Researcher: How does a small protein grip a surface that mixes exposed strands, which offer hydrogen bonds, with aromatic, greasy and charged side chains? The target is a putative OB-fold protein from Paraburkholderia, and the binder is a 69-residue minibinder.

Target sequence: MSHVIPDSIERPVWAIPGSIVYASDGSPRVMAGVCRHCGQSVFPPPKVCPACWEETIDKIEVPSTGTVYTYSVVHSGRAGWKTPYVLAFVDFKERNVRVAGIVQCPEGWRPELDSIVRVGTGIVCNDANGEPVYAHCFLPE

Starting binder: QEEIIRFTYEDDDNEIVQEFVRADAIESVFLNEDGTITLEFAQGVEITIRSVNLEELIRQLLEKGLEIR

Structure prediction before any mutation:
Amino acid sequence: MSHVIPDSIERPVWAIPGSIVYASDGSPRVMAGVCRHCGQSVFPPPKVCPACWEETIDKIEVPSTGTVYTYSVVHSGRAGWKTPYVLAFVDFKERNVRVAGIVQCPEGWRPELDSIVRVGTGIVCNDANGEPVYAHCFLPE
Amino acid sequence: QEEIIRFTYEDDDNEIVQEFVRADAIESVFLNEDGTITLEFAQGVEITIRSVNLEELIRQLLEKGLEIR
């Protein structure tokens, strides 16, 4: 594993393992939030709605596939992160939420704008103790 | 097309690559002292780019209404 996050640096949202649940069929799903007051969808799910300033966030699963809204190959990233890596914002239109995540690119493949990707899990980095961090990722459909 | 920023850079293998980023996904733009551009997105995401044509990238960013800091 080529990425290391020092203990003194807040982890990016796409490297925090608490954003994953597993559906009954064993498939991984990202957890987002929706405010029952204003209807705003948010990732990651906060305790307090950023628009309403109340504890009105319900946690929701997103579907197993989403649509790439934008991506980039990161060549000069966060301290401790080995470059390059591919990072995408993926839309889950059924839940009206956009989720950032690492894209796992098999040989010869890369995402395209508006293409479909599926949710997976994997080791996205190591923590400061050298232990693997498992988080959501995006994969070819 | 008006909503997409096209940028061209040289990858780690010295090959010229084009990438496309939707302009409305960008929240902030910084021009670094070394000539790279840092783009900030939602959810704490930031990406730093060394464009083969910095002036053209800056022009695209300004045309999309982005302020460069």

Modeller: It has to cover the nonpolar patches while giving buried polar groups new partners in place of water. Every structure and binding effect discussed here is inferred by computation, not observed.

Researcher: Binder loop residue G44 has no steady contact with the target. Would G44D hurt how the binder sticks?

Modeller: No, it is predicted to help. D44 rests against target V13, and its backbone hydrogen-bonds to target R78. Replacing a flexible glycine may also steady the loop. This variant becomes the current lead.

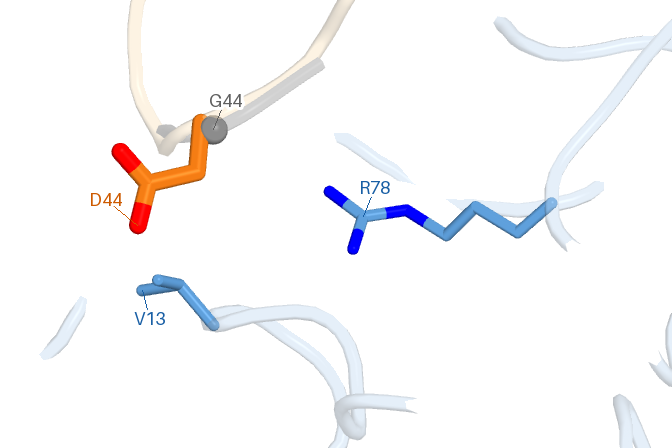
G44D beside target V13 and R78, with the old residue gray, the new one orange and target residues blue. In every panel, a dashed line is a polar contact in that particular model; the description keeps to bonds found in a majority of the models.

Researcher: Next door, binder strand residue V45 lies against target L87 and F89. Can V45L out-bind the current lead?

Modeller: No, it is predicted to fall far short. No reliable bound arrangement emerges. Leucine branches farther from the backbone than valine, a shape that may fit poorly here.

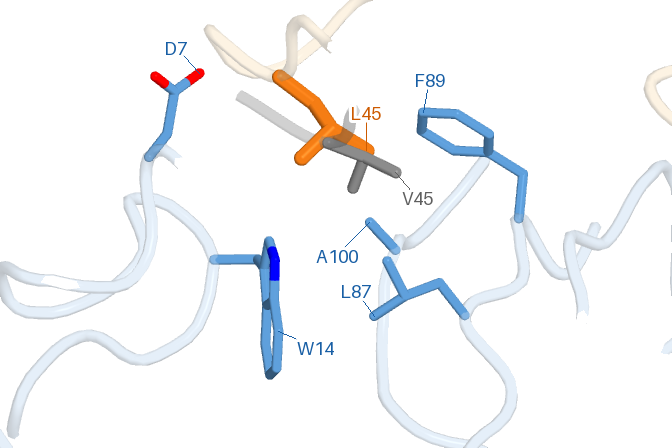
V45L with target W14, L87 and F89.

Researcher: On the same binder strand, I47 touches target S72. Could I47D weaken the interaction?

Modeller: Unlikely; predicted binding stays similar. D47 hydrogen-bonds to S72 and touches target V74, while binder I4 and A25 pick up target L113 and T70, respectively. However, binder E19 loses its hold on S72, so gains and losses may cancel. I47 stays.

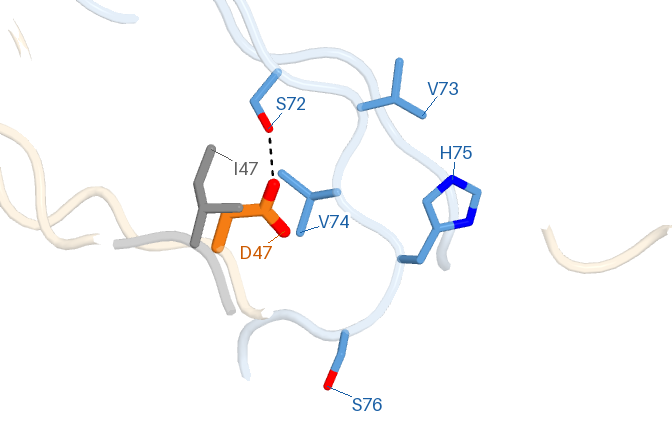
I47D alongside target S72 through S76.

Researcher: Binder strand residue G35 has no steady target partner, while V45 sits against target L87 and F89. Does G35N/V45E leave affinity intact?

Modeller: Predicted affinity actually rises sharply, and both mutations join the current lead. E45 still touches L87 and F89, lies against and hydrogen-bonds to target W14, and forms a salt bridge with target R78. Binder T48 gains a backbone pairing with target S76, and binder R22 settles against target T70.

Glutamate's carbon stem plausibly covers the greasy patch while its charged tip reaches polar partners. N35 finds no steady partner, but neither mutation is tested alone, so the credit can't be divided.

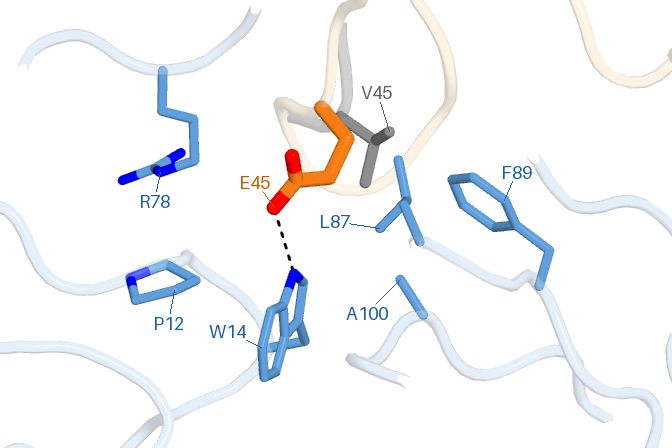
V45E among target W14, R78, L87 and F89.

Researcher: Binder loop residue E33 makes no lasting target contact. Would E33P hurt binding?

Modeller: Yes, it's predicted to hurt badly, leaving no dependable complex. Contacts don't explain this; proline may force a backbone shape that the binder's loop can't accommodate.

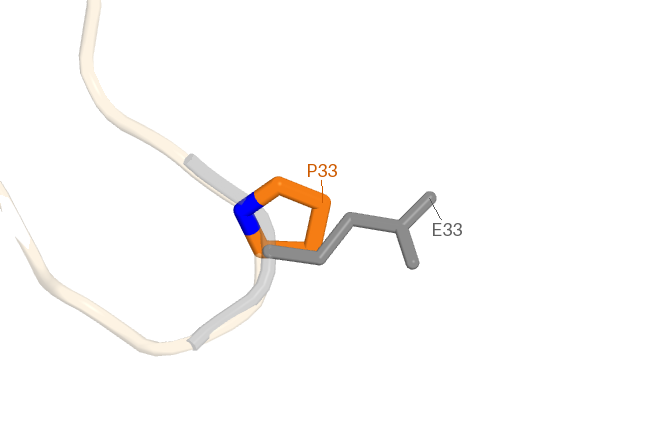
E33P, with no target residue close enough to draw.

Researcher: Binder A42, at a strand's end, only grazes target F89. Can A42P out-bind the current lead?

Modeller: No, the prediction is a tie. P42 sits more fully against F89, but binder R22 stops resting against target T70, perhaps offsetting that gain. A42 stays.

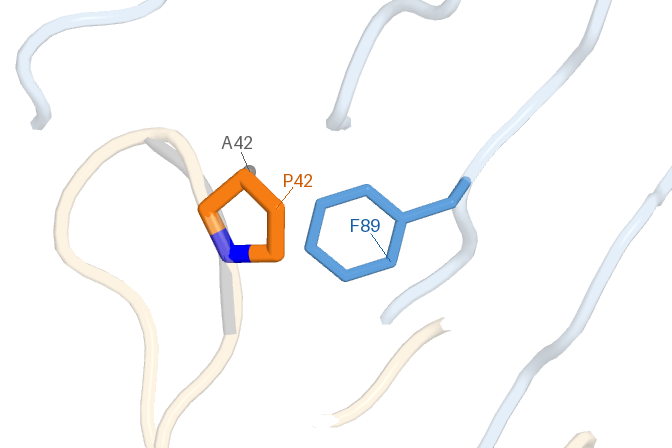
A42P beside target F89.

Researcher: E2, near the binder's amino terminus, has no steady target contact. Could E2S weaken the interaction?

Modeller: Yes, the modelled interaction is weaker, so E2 stays. S2 has no steady partner either, and the contacts offer no explanation.

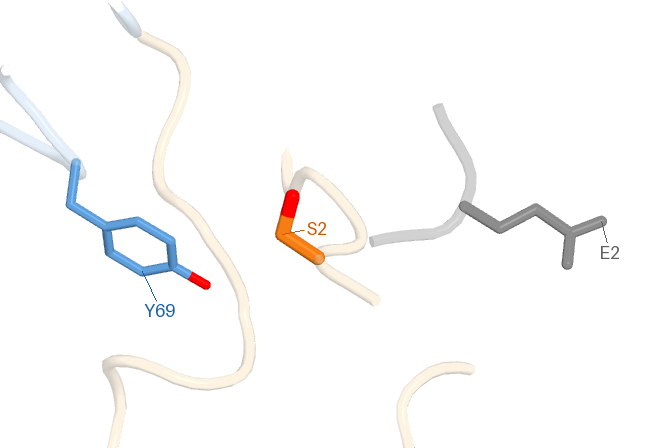
E2S near target Y69, with the old binder laid onto the new pose.

Researcher: Binder strand residue E19 touches target S72 and V73, hydrogen-bonding to S72 and the V73 backbone. Binder A42 just brushes target F89. Does E19F/A42Y leave affinity intact?

Modeller: No, predicted affinity drops steeply, and the binder's placement becomes uncertain. Phenylalanine can't reproduce glutamate's side-chain hydrogen bonds, though the bulky tyrosine could also be responsible.

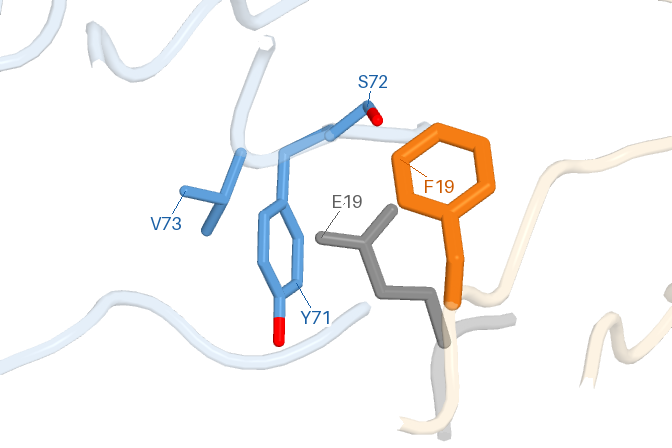
E19F near target Y71, S72 and V73, with the variant laid onto the earlier design's pose.

Researcher: Would E19H alone, replacing that same partner of target S72 and V73, hurt binding?

Modeller: Yes, a large loss is predicted, with no trustworthy bound structure. Histidine can hydrogen-bond, but its mostly neutral ring probably can't match a carboxylate's geometry and charge.

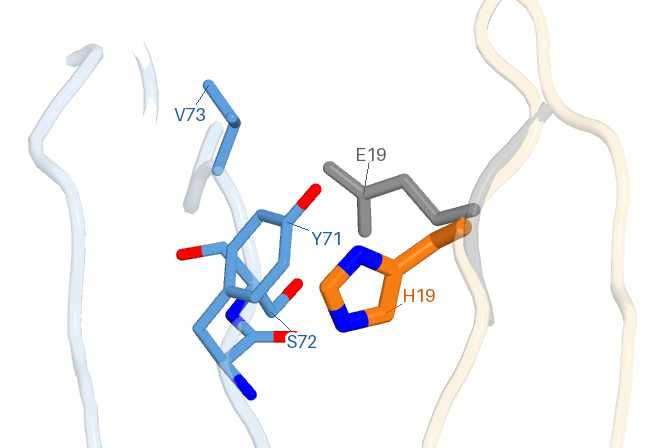
E19H near target Y71, S72 and V73, overlaid on the earlier design's pose.

Researcher: E19D keeps the carboxylate that meets target S72 and V73. Can it out-bind the current lead?

Modeller: No, its computed binding falls far short. D19 still hydrogen-bonds to S72 and the V73 backbone, though it no longer nestles against V73. That small difference hardly explains the loss; the shorter side chain may make those bonds only under strain.

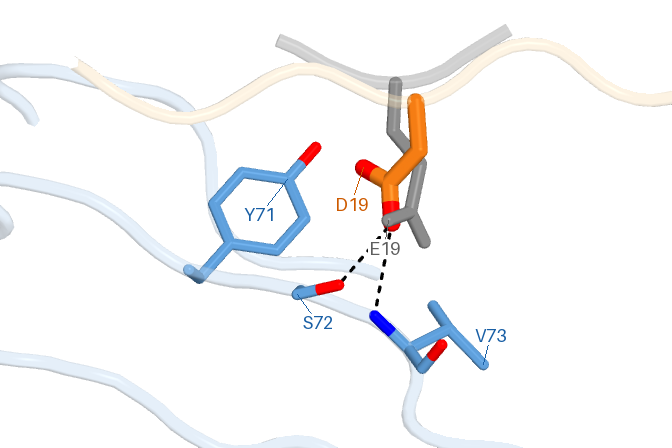
E19D with target Y71, S72 and V73.

Researcher: Could E19Y, offering target S72 and V73 a hydroxyl in place of that carboxylate, weaken the interaction?

Modeller: Yes, it is expected to weaken it greatly. No convincing complex forms, perhaps because the large ring can't position its hydroxyl where the carboxylate sits. E19 stays.

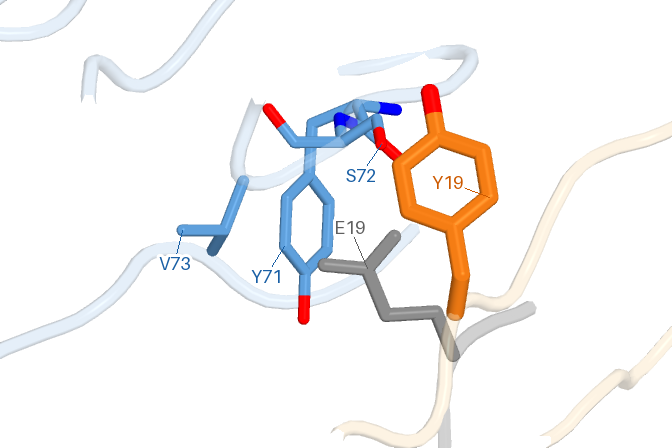
E19Y near target Y71, S72 and V73, overlaid on the earlier design's pose.

Researcher: The next binder residue, F20, only skims target T70, Y71 and L113. Does F20P leave affinity intact?

Modeller: Predicted affinity actually increases, making this the current lead. P20 fits against Y71 and L113. Proline often disrupts strands, but here its compact ring may suit the surface and hold the backbone in a useful shape.

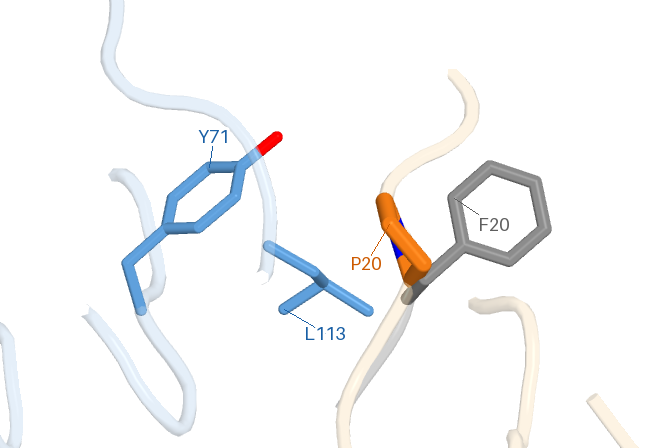
F20P beside target Y71 and L113.

Researcher: Binder loop residue D12 hydrogen-bonds to target H75. Would D12R hurt how the binder sticks?

Modeller: Yes, it's predicted to hurt. R12 bonds to the backbone of target T83 instead, while binder Q43 and I47 gain contact with target P44 and S72, respectively. These apparently don't repay losing the H75 bond, so D12 stays.

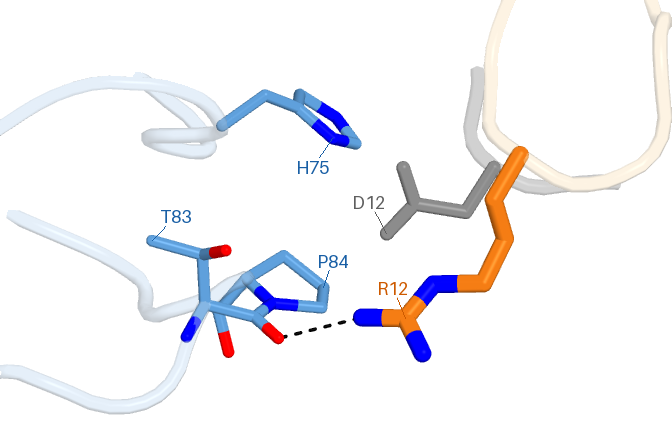
D12R with target H75, T83 and P84.

Researcher: Binder E2 still lacks a steady target partner. With P20 in place, can E2S out-bind the current lead?

Modeller: No, they are predicted to tie, and E2 stays. S2 again makes no lasting contact. Its earlier penalty may depend on the surrounding sequence or reflect variation between predictions.

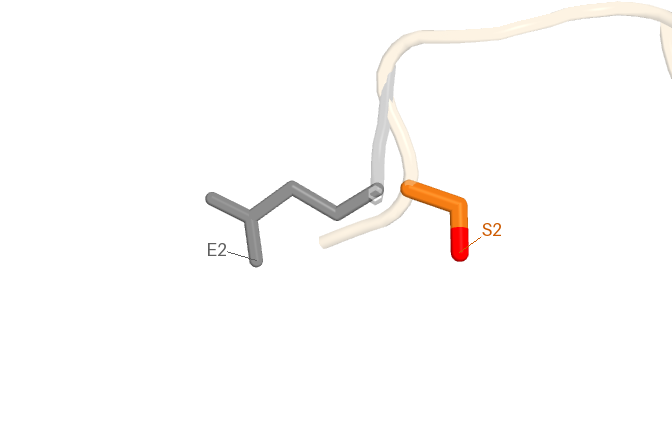
E2S, with no target residue within drawing range.

Researcher: R69, at the binder's carboxyl terminus, also has no steady target contact. Could R69Q weaken the interaction?

Modeller: Unlikely; modelled binding stays similar. Q69 is equally unengaged, suggesting that this charge matters little to the interface. The mutation isn't kept.

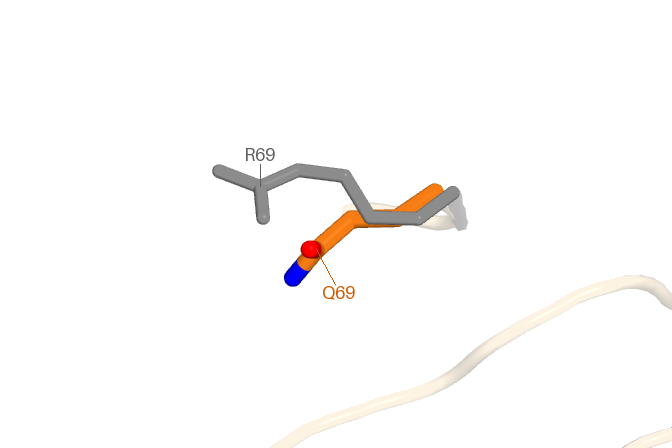
R69Q, with no target residue near enough to show.

Researcher: In the current lead, I47 touches target V74, while binder E33 has no steady partner. Does E33P/I47V leave affinity intact?

Modeller: No, predicted affinity drops sharply, with no reliable placement on the target. E33P alone does similar damage, so it is the likelier cause, and the effect of I47V remains unknown. Neither is kept.

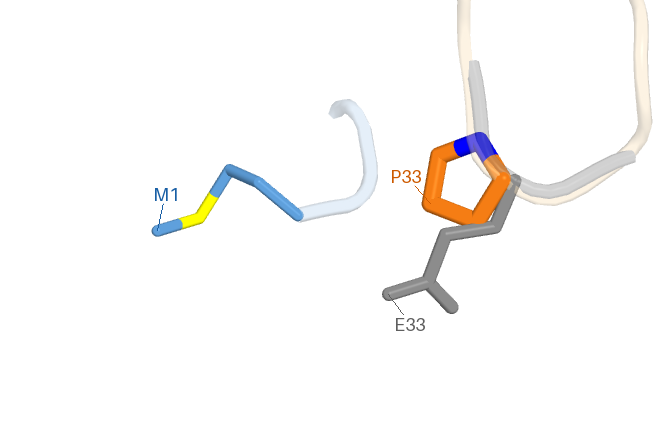
E33P near target M1, with the variant laid onto the earlier design's pose.

Researcher: Which design comes out best overall?

Modeller: The one carrying G44D, G35N/V45E and F20P. It has a confidently modelled interface and is predicted to bind far better than the start.

Final binder: QEEIIRFTYEDDDNEIVQEPVRADAIESVFLNEDNTITLEFAQDEEITIRSVNLEELIRQLLEKGLEIR

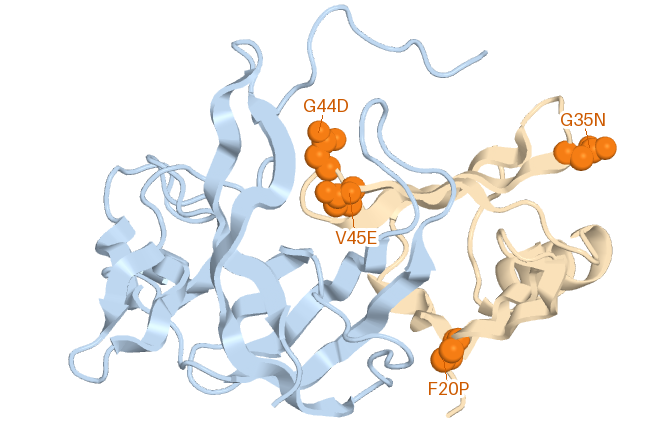
The whole final complex, with the target pale blue, the binder pale orange and side chains that differ from the start as orange spheres.

Researcher: What does this target want from a binder?

Modeller: Along the target's Y69 to V74 strand, the predictions favor precisely placed polar groups. Binder position 19 prefers glutamate for reaching target S72 and the V73 backbone. Binder R22 bonds to target Y69 and T70 and forms a salt bridge with target D114, although no variant tests it. A compact proline at binder position 20 suits target Y71 and L113, and aspartate at 12 suits target H75.

Around target W14, L87 and F89, they favor nonpolar contact combined with hydrogen bonding, as supplied by binder E45, which arrives together with N35. Its salt bridge to target R78 is absent from the final model, so that feature is less certain. Binder D44 adds target V13 and a backbone bond to R78. The untested binder residues F41 and Q43 cover target F89 and bond to the backbone of target R98 and A100, respectively.

The predictions argue against a shorter or aromatic side chain at binder position 19, leucine at 45, arginine at 12, and proline at 33, even though that position has no steady contact with the target.